# Nanobody variants against bacterial chorismate mutase

The target, chorismate mutase: MASLIEVDMRVRGIRGAISAAENTRESILEATRELLQAILDANQITEFDDIVSAVFTTSPDLTACFPAEAARGLGMNEVPLLCASEIAVPNSLPSCIRVLFHVNTTKSQKEIRHIYLGEAARLRPDMTSAQ

The starting nanobody, numbered sequentially along its chain: QVQLQESGGGLVQAGGSLRLSCAASGHTDPIIYMGWFRQAPGKEREFVGAILLKTGRTSYADSVKDRFTISRDNAKNTVYLEMNNLKPEDTAVYYCAALVLDDSGSPYYSGEYYWGQGTQVTVSS

This is the structural model for those sequences.
């Protein structure tokens, strides 16, 4: 065969957010685990070696632990993880945990599923009115 | 077309209990997350609690934690909200919500949230 079209692996970003019930270790880890499980399931991620990195932010009012601990608890032992505080923009959503995954995948941008749960669903424009 | 049907609202005295249910039908794409929001007069709609349907993991707003419990019956595509030790501040219209992984058409988020018509819960003192 004069040419072979290879399956094109690309790095895609996957976004998500969730709210924690309160600023405690237990609440932050519970919320983060819920978000991560939803992201992994919705994007069919079964191999953690395909995860390039993950960045977590918390709103400034969430300080009790690193949300990345939940990712370690799910078995992401070799994935580079970073936790940071989110920019404290006035009137931004409090008690919010955000994540940005970078994954190696054959999925297109349209196939990637970005997941917003709990109070963080308000980050979607359609949550202020019923449709 | 996805439809959510709530039931179980009503009038109850403070300290009492109610059970709400929400049955989902008409969906062809997976529902991954179902839960409850509530809206009191003059206030914004607020999150109450939700469940991931695959794993059964639940989460709750701080104001209802330890008093409210969400459960599921996947065979019936139904979720329940058990509300115990009700307080007058729990008075609101309670809306069922479901996240369905269909094509939302948005570059910002995936799937769509579908909403029920709401059921009134009134807690008298």
């Amino acid at each position: 065969m004069a040419s072979l079209i290879e399956v094109d692996m690309r790095v895609r970003g996957i976004r998500g957010a969730i709210s924690a019930a309160e600023n405690t270790r237990e609440s932050i880890l519970e919320a983060t685990r819920e978000l991560l499980q939803a992201i992994l399931d919705a994007n069919q991620i079964t191999e953690f070696d395909d995860i390039v990195s993950a960045v977590f932010t918390t709103s400034p009012d969430l300080t009790a632990c690193f949300p990345a601990e939940a990712a370690r608890g799910l078995g992401m032992n070799e994935v580079p993880l970073l936790c940071a505080s989110e920019i404290a923009v006035p009137n931004s959503l409090p008690s919010c945990i955000r994540v940005l995954f970078h994954v190696n995948t054959t999925k297109s941008q349209k196939e990637i599923r970005h997941i917003y749960l709990g109070e963080a669903a308000r980050l979607r424009p359609d949550m202020t009115s019923a449709q | 077309q996805v439809q959510l049907q709530e039931s179980g609202g009503g009038l109850v005295q403070a300290g009492g209990s109610l059970r709400l249910s929400c049955a989902a039908s008409g969906h062809t794409d997976p529902i991954i997350y179902m839960g409850w929001f509530r809206q009191a007069p003059g206030k914004e709609r607020e999150f109450v609690g939700a469940i991931l349907l695959k794993t059964g993991r639940t989460s709750y707003a701080d104001s209802v934690k330890d008093r409210f419990t969400i459960s599921r019956d996947n065979a019936k595509n139904t979720v329940y909200l058990e509300m115990n030790n009700l307080k007058p501040e729990d008075t609101a219209v309670y809306y069922c919500a479901a996240l369905v992984l269909d094509d939302s058409g948005s570059p910002y988020y995936s799937g769509e949230y579908y909403w029920g018509q709401g059921t009134q819960v009134t807690v008298s003192s």

Every structure and binding outcome here came from computation, and nothing was measured.

## L99R and Y109W

With L99R and Y109W in CDR3, the binder was predicted to bind less strongly than the starting design. L99 had grazed the target's Y116, L117 and R124, while Y109 had rested against Y116, R124 and P125. The variant could not be placed reliably. A buried charge or an oversized ring might have been responsible, and neither substitution was kept.

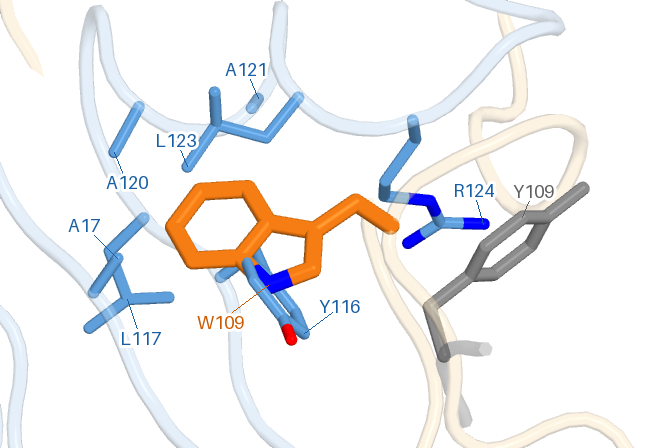
Y109W (old side chain gray, new orange) is laid onto the earlier pose near the target's Y116, L117 and R124 (blue). The close-ups each come from a single predicted structure, whose polar contacts are dashed; the description keeps to bonds found in a majority of the models.

## Y33F

Predicted binding after Y33F in CDR1 was worse than that of the running best. Y33 had packed against the target's L117 and hydrogen-bonded to the backbone of G118. Phenylalanine keeps the ring but lacks the hydroxyl, so the variant's uncertain pose suggested that this bond helped anchor the binder. Y33 stayed.

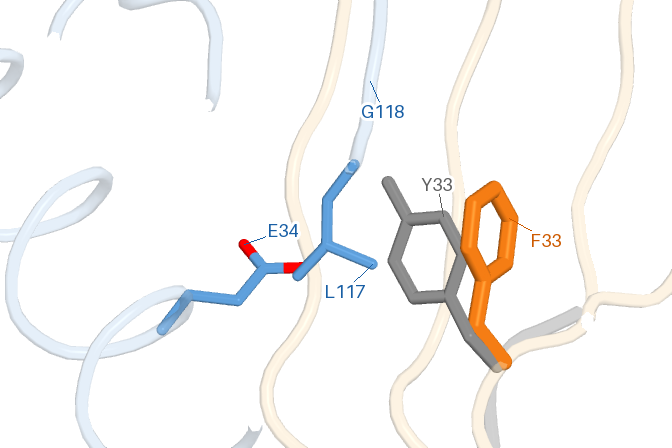
Y33F is laid onto the earlier pose beside the target's E34, L117 and G118.

## Y109R

Y109R appeared to improve modelled binding. Leaving the tyrosine's site on the target's Y116, R124 and P125, the arginine lay against K110 and hydrogen-bonded to its backbone. The pose shifted, and the binder's S110 traded contacts with the target's I112, R113 and H114 backbone for packing on Y116 and a hydrogen bond to R124. The gain may have come from this wider rearrangement. The variant became the running best.

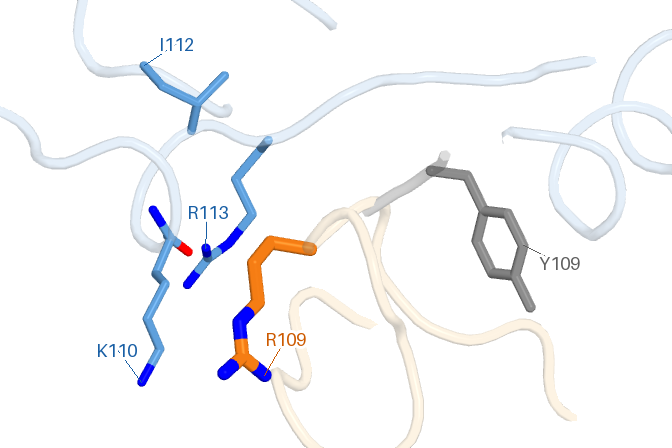
Y109R is shown near the target's K110, I112 and R113, with the old binder laid onto the new pose.

## S59A and L101I

Given S59A and L101I, the binder was expected to bind far less strongly. S59 in CDR2 had hydrogen-bonded to the target's E34, which an alanine side chain cannot do, and L101 in CDR3 had touched A42 and R113. No dependable pose emerged, and the pair was dropped without either being singled out.

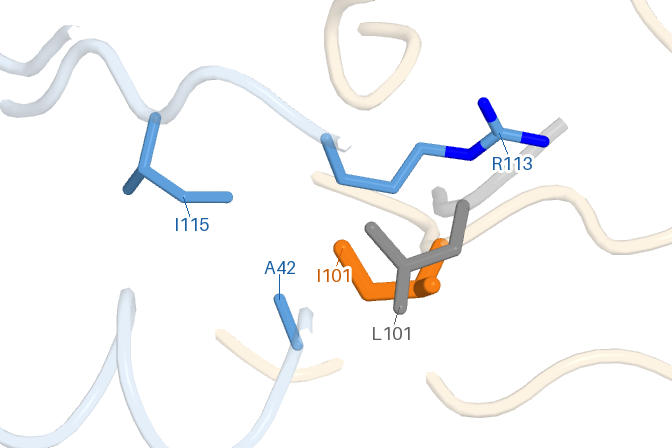
L101I is shown with the target's A42, R113 and I115.

## P30R, L52F and S110P

Computed binding after P30R, L52F and S110P was better than that of the running best, and all three were carried forward. Position 30 in CDR1 had no lasting contact before or after. In CDR2, L52 had touched the target's E34 and A38, whereas F52 kept E34 and reached the hydrophobic strand residues I18 and L117, plausible partners for a ring. In CDR3, P110 lay against the target's R113, giving up the serine's contacts with H114, Y116 and R124.

The pose moved again. Among other changes, the binder's I32, F37 and R57 gained packing on A38, A121 and E30 respectively, while F47 lost its backbone hydrogen bond to E119. No one substitution could be credited.

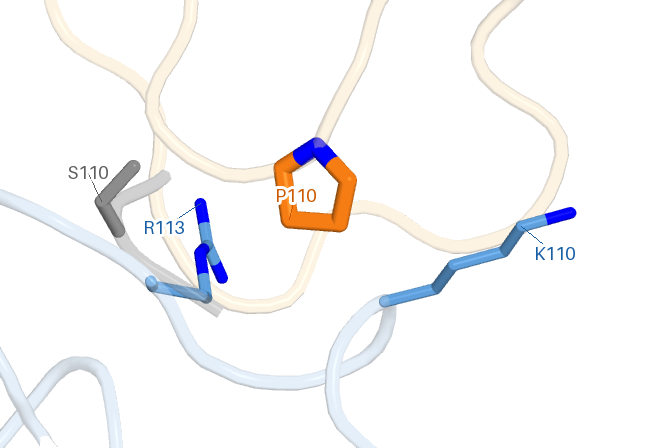
S110P is shown near the target's K110 and R113, with the old binder laid onto the new pose.

## Y33H, V100E and L101K

Y33H, V100E and L101K together appeared to impair predicted binding severely, and were discarded. Y33 had held the target's L117 and G118, the backbone of V100 had bonded to R113, and L101 had leaned on D41 and A42. The new complex was poorly defined. A shorter ring at 33 or either new charge in CDR3 could have disturbed the fit.

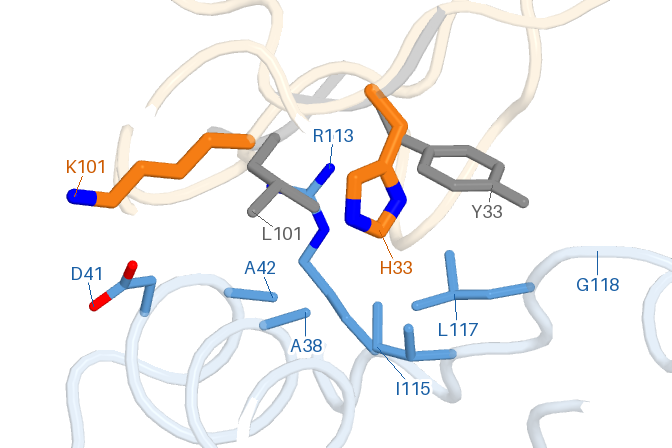
Y33H and L101K are laid onto the earlier pose near the target's D41, A42, L117 and G118.

## Y108E

With Y108E in CDR3, the binder was predicted to bind about as strongly as before. The tyrosine had only brushed the target's Q131 and the glutamate found no stable partner, so little seemed to be at stake here. The running best was unchanged.

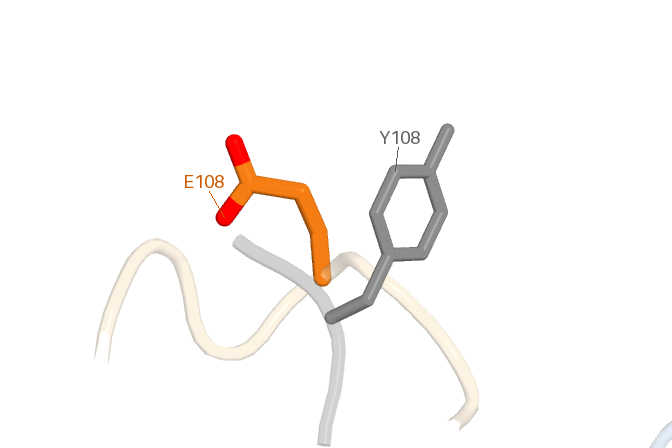
Y108E is shown with the old binder laid onto the new pose and no target residue close enough to draw.

## L101I

Modelled binding after L101I alone was better than that of the running best, and the substitution was kept. Both side chains packed against D41 and A42 on a target helix, so the contacts did not explain the gain. Isoleucine branches nearer the backbone and may have fitted more snugly. The result cast suspicion on S59A in the earlier pairing, although the surrounding design had since changed.

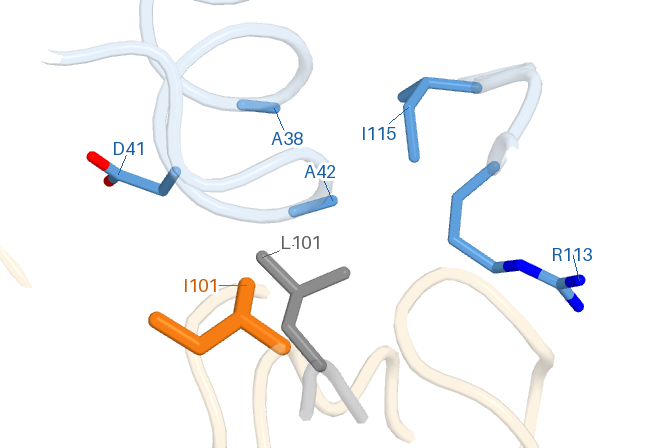
L101I is shown with the target's A38, D41, A42, R113 and I115.

## R109Y

The reversion R109Y appeared to impair computed binding, so the arginine stayed. By now neither residue at 109 held a persistent target contact, but the binder's I101 lost its packing on D41. Position 109 may therefore have acted indirectly, through the shape of CDR3.

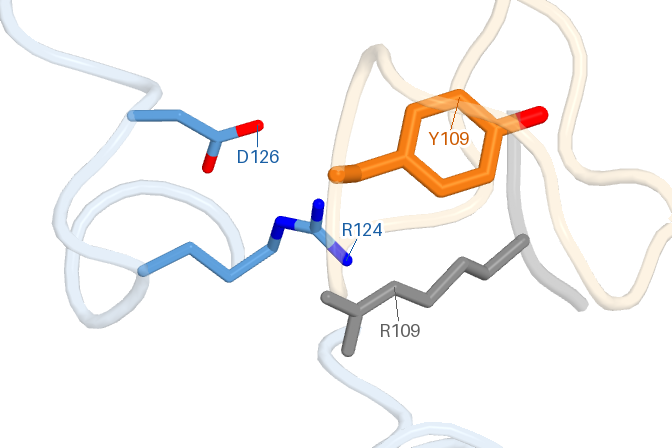
R109Y is shown near the target's R124 and D126, with the old binder laid onto the new pose.

## Y33H and Y113M

Carrying Y33H and Y113M, the binder was expected to bind much less strongly. The substitutions removed Y33 from the target's L117 and G118, and took away a CDR3 tyrosine that had bonded to the Y116 backbone and packed against A121 and M127. Neither histidine nor methionine reproduces tyrosine's shape and reach. No trustworthy pose was found, and both were dropped with their separate effects unknown.

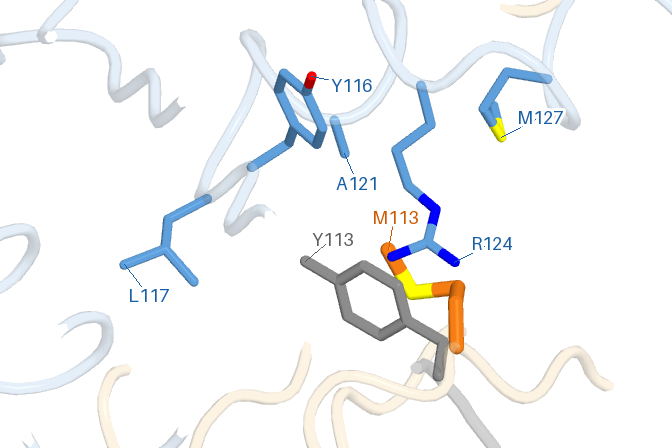
Y113M is shown with the target's Y116, L117, A121, R124 and M127.

## F52K

Predicted binding after F52K was far worse than that of the running best. F52 had packed against the target's E34 and L117. Lysine could in principle pair with E34, yet the variant had no well-defined placement. The site probably needed nonpolar bulk more than a complementary charge, and F52 was retained.

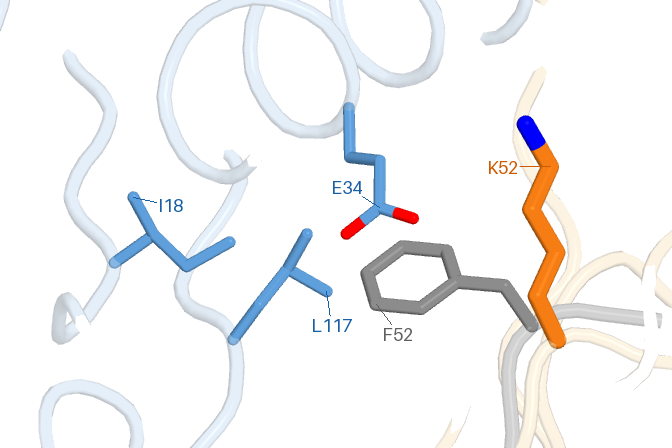
F52K is laid onto the earlier pose beside the target's I18, E34 and L117.

## R57Y and G111Y

R57Y with G111Y appeared to weaken modelled binding greatly, and neither was kept. R57 in CDR2 had packed against the target's E30 and E34 and formed salt bridges with both, while the backbone of G111 in CDR3 had bonded to R124. The variant's position was unresolved. Losing the charge, or forcing a ring into a glycine's space, could each have contributed.

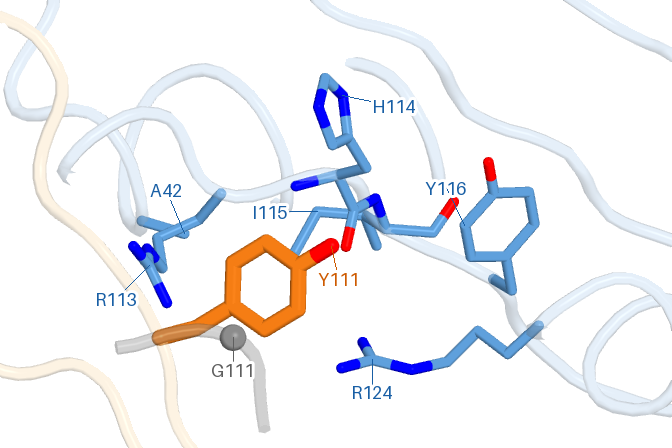
G111Y is laid onto the earlier pose near the target's R113, H114, Y116 and R124.

## R57K, I101Y and R109Y

With R57K, I101Y and R109Y, the binder was predicted to bind far less strongly and could not be positioned with confidence. Lysine kept the charge facing the target's E30 and E34 but lacked arginine's broad bonding group, and tyrosine at 101 may have crowded D41 and A42. R109 had no firm contact to lose, though R109Y alone had already been unfavorable. All three were set aside.

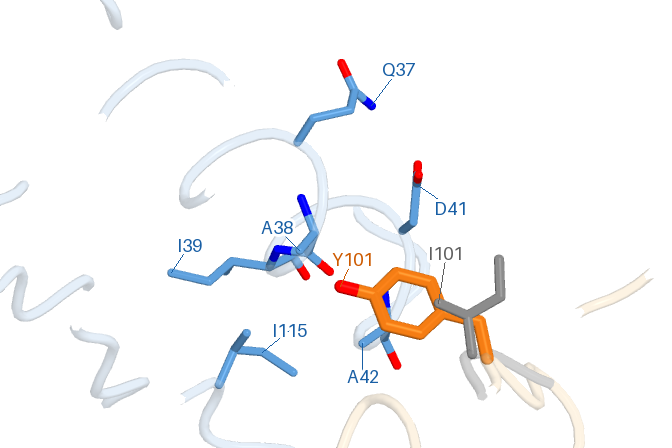
I101Y is laid onto the earlier pose near the target's A38, D41, A42 and I115.

## R57Y and R109L

Computed binding after R57Y and R109L was much worse than that of the running best. Y57 packed against the target's E30, A31 and E34, but both salt bridges were gone. L109 touched the target's R113 where the arginine had no regular partner, and the binder's T55 gained a hydrogen bond to E34. The new contacts apparently could not make up for removing two arginines, and both were kept in the running best.

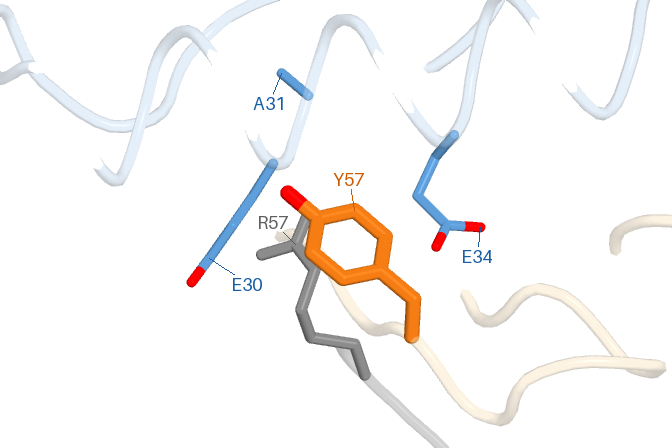
R57Y is shown with the target's E30, A31 and E34.

## Y33F

In this later background, Y33F appeared to impair predicted binding severely. Y33 had still been packing on the target's L117 and bonding to the G118 backbone, and without its hydroxyl the pose again became unreliable. This strengthened the inference that the hydrogen bond mattered, and the tyrosine remained.

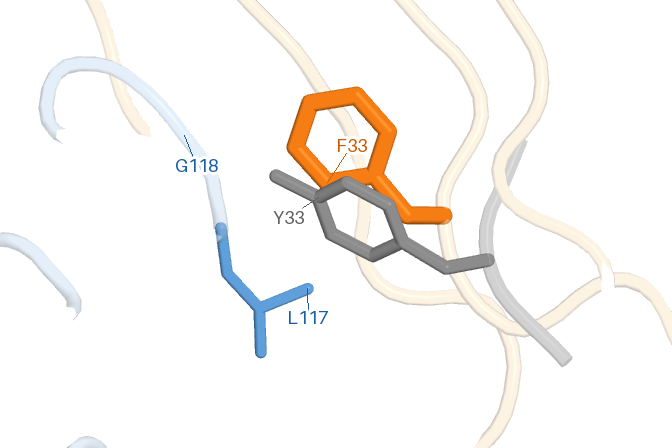
Y33F is shown with the target's L117 and G118.

## I101V and Y113F

With I101V and Y113F, the binder was expected to bind more strongly, and both were adopted. V101 preserved the packing on the target's D41 and A42. F113 settled against L117, giving up the tyrosine's bond to the Y116 backbone and its contacts with A121 and M127. Elsewhere in CDR3, the backbones of V100 and G111 gained hydrogen bonds to the target's R113 and D126 respectively, and E112 gained packing on R113 as P110 lost it. The two smaller side chains may have let the loop reseat.

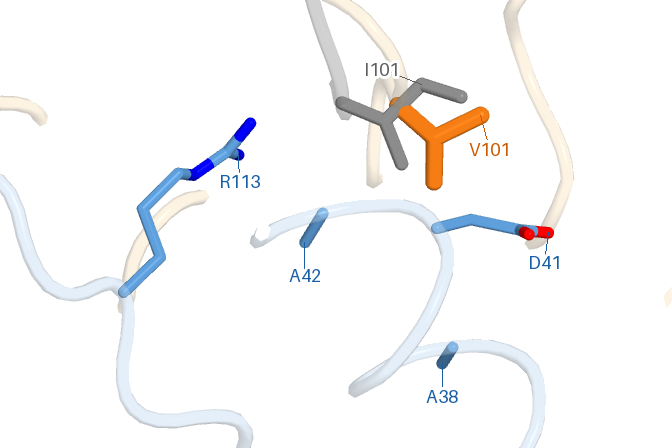
I101V is shown with the target's A38, D41, A42 and R113.

## L53W and Y108E

Modelled binding after L53W and Y108E was better than that of the running best, and both were kept. Position 53 in CDR2 made no consistent contact either way. Y108 had by now been packing on and hydrogen-bonding to the target's D126, and E108 did neither. The binder's I32 gained packing on D41 and A42, and K54 gained a salt bridge with D41, while V101 lost A42. The benefit seemed indirect. Y108E had been neutral earlier, but in a different setting, so L53W could not be given sole credit.

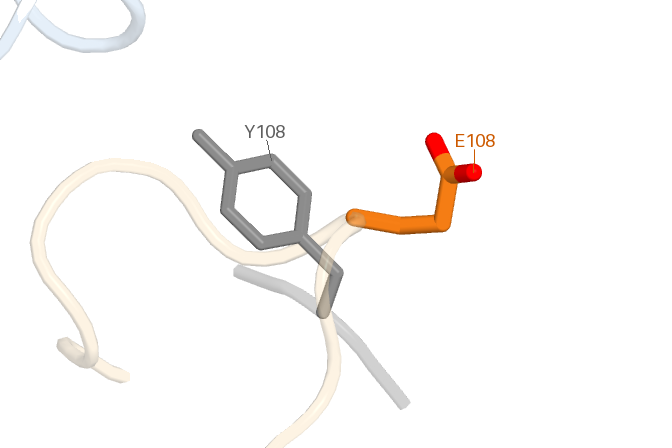
Y108E is shown with the old binder laid onto the new pose and no target residue near enough to draw.

## The final design

The best design overall carried P30R, L52F, L53W, L101V, Y108E, Y109R, S110P and Y113F. It was predicted to bind far better than the starting design, with a confidently modelled interface.

Its sequence: QVQLQESGGGLVQAGGSLRLSCAASGHTDRIIYMGWFRQAPGKEREFVGAIFWKTGRTSYADSVKDRFTISRDNAKNTVYLEMNNLKPEDTAVYYCAALVVDDSGSPERPGEFYWGQGTQVTVSS

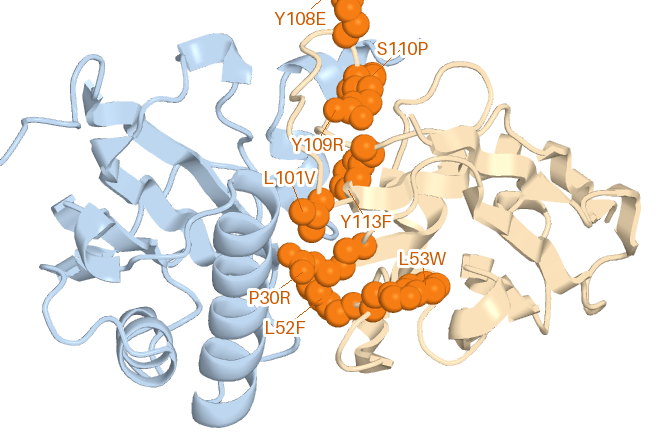
The final complex shows the target in pale blue, the binder in pale orange and the side chains that differ from the start as orange spheres.

## What the target wants from a binder

The predictions favored aromatic side chains around the target's L117, supplied by the binder's Y33, F52 and F113. The clearest evidence was for tyrosine at 33, with its hydrogen bond to the G118 backbone, and against lysine at 52. Framework F37, F47 and W115 extended the packing across the target's G118, E119, A121 and M127, though they were never varied.

The target's acidic helix residues were met by positive charges: the binder's R57 for E30 and E34, and K54 for D41. Every variant replacing R57 fared far worse in the predictions, although each carried other substitutions. Near the target's D41 and A42, compact branched side chains were favored, as in the binder's I32 and isoleucine or valine at 101.

In CDR3, the final model paired E112 with the target's R113, and used backbone hydrogen bonds from V100 to R113 and from G111 to D126. Arginine was preferred to tyrosine at 109 even without a direct contact.

The predictions argued most directly against removing the Y33 hydroxyl, putting lysine at 52 or restoring tyrosine at 109. Lysine or tyrosine at 101 and bulk at 111 also looked risky, but were seen only alongside other substitutions.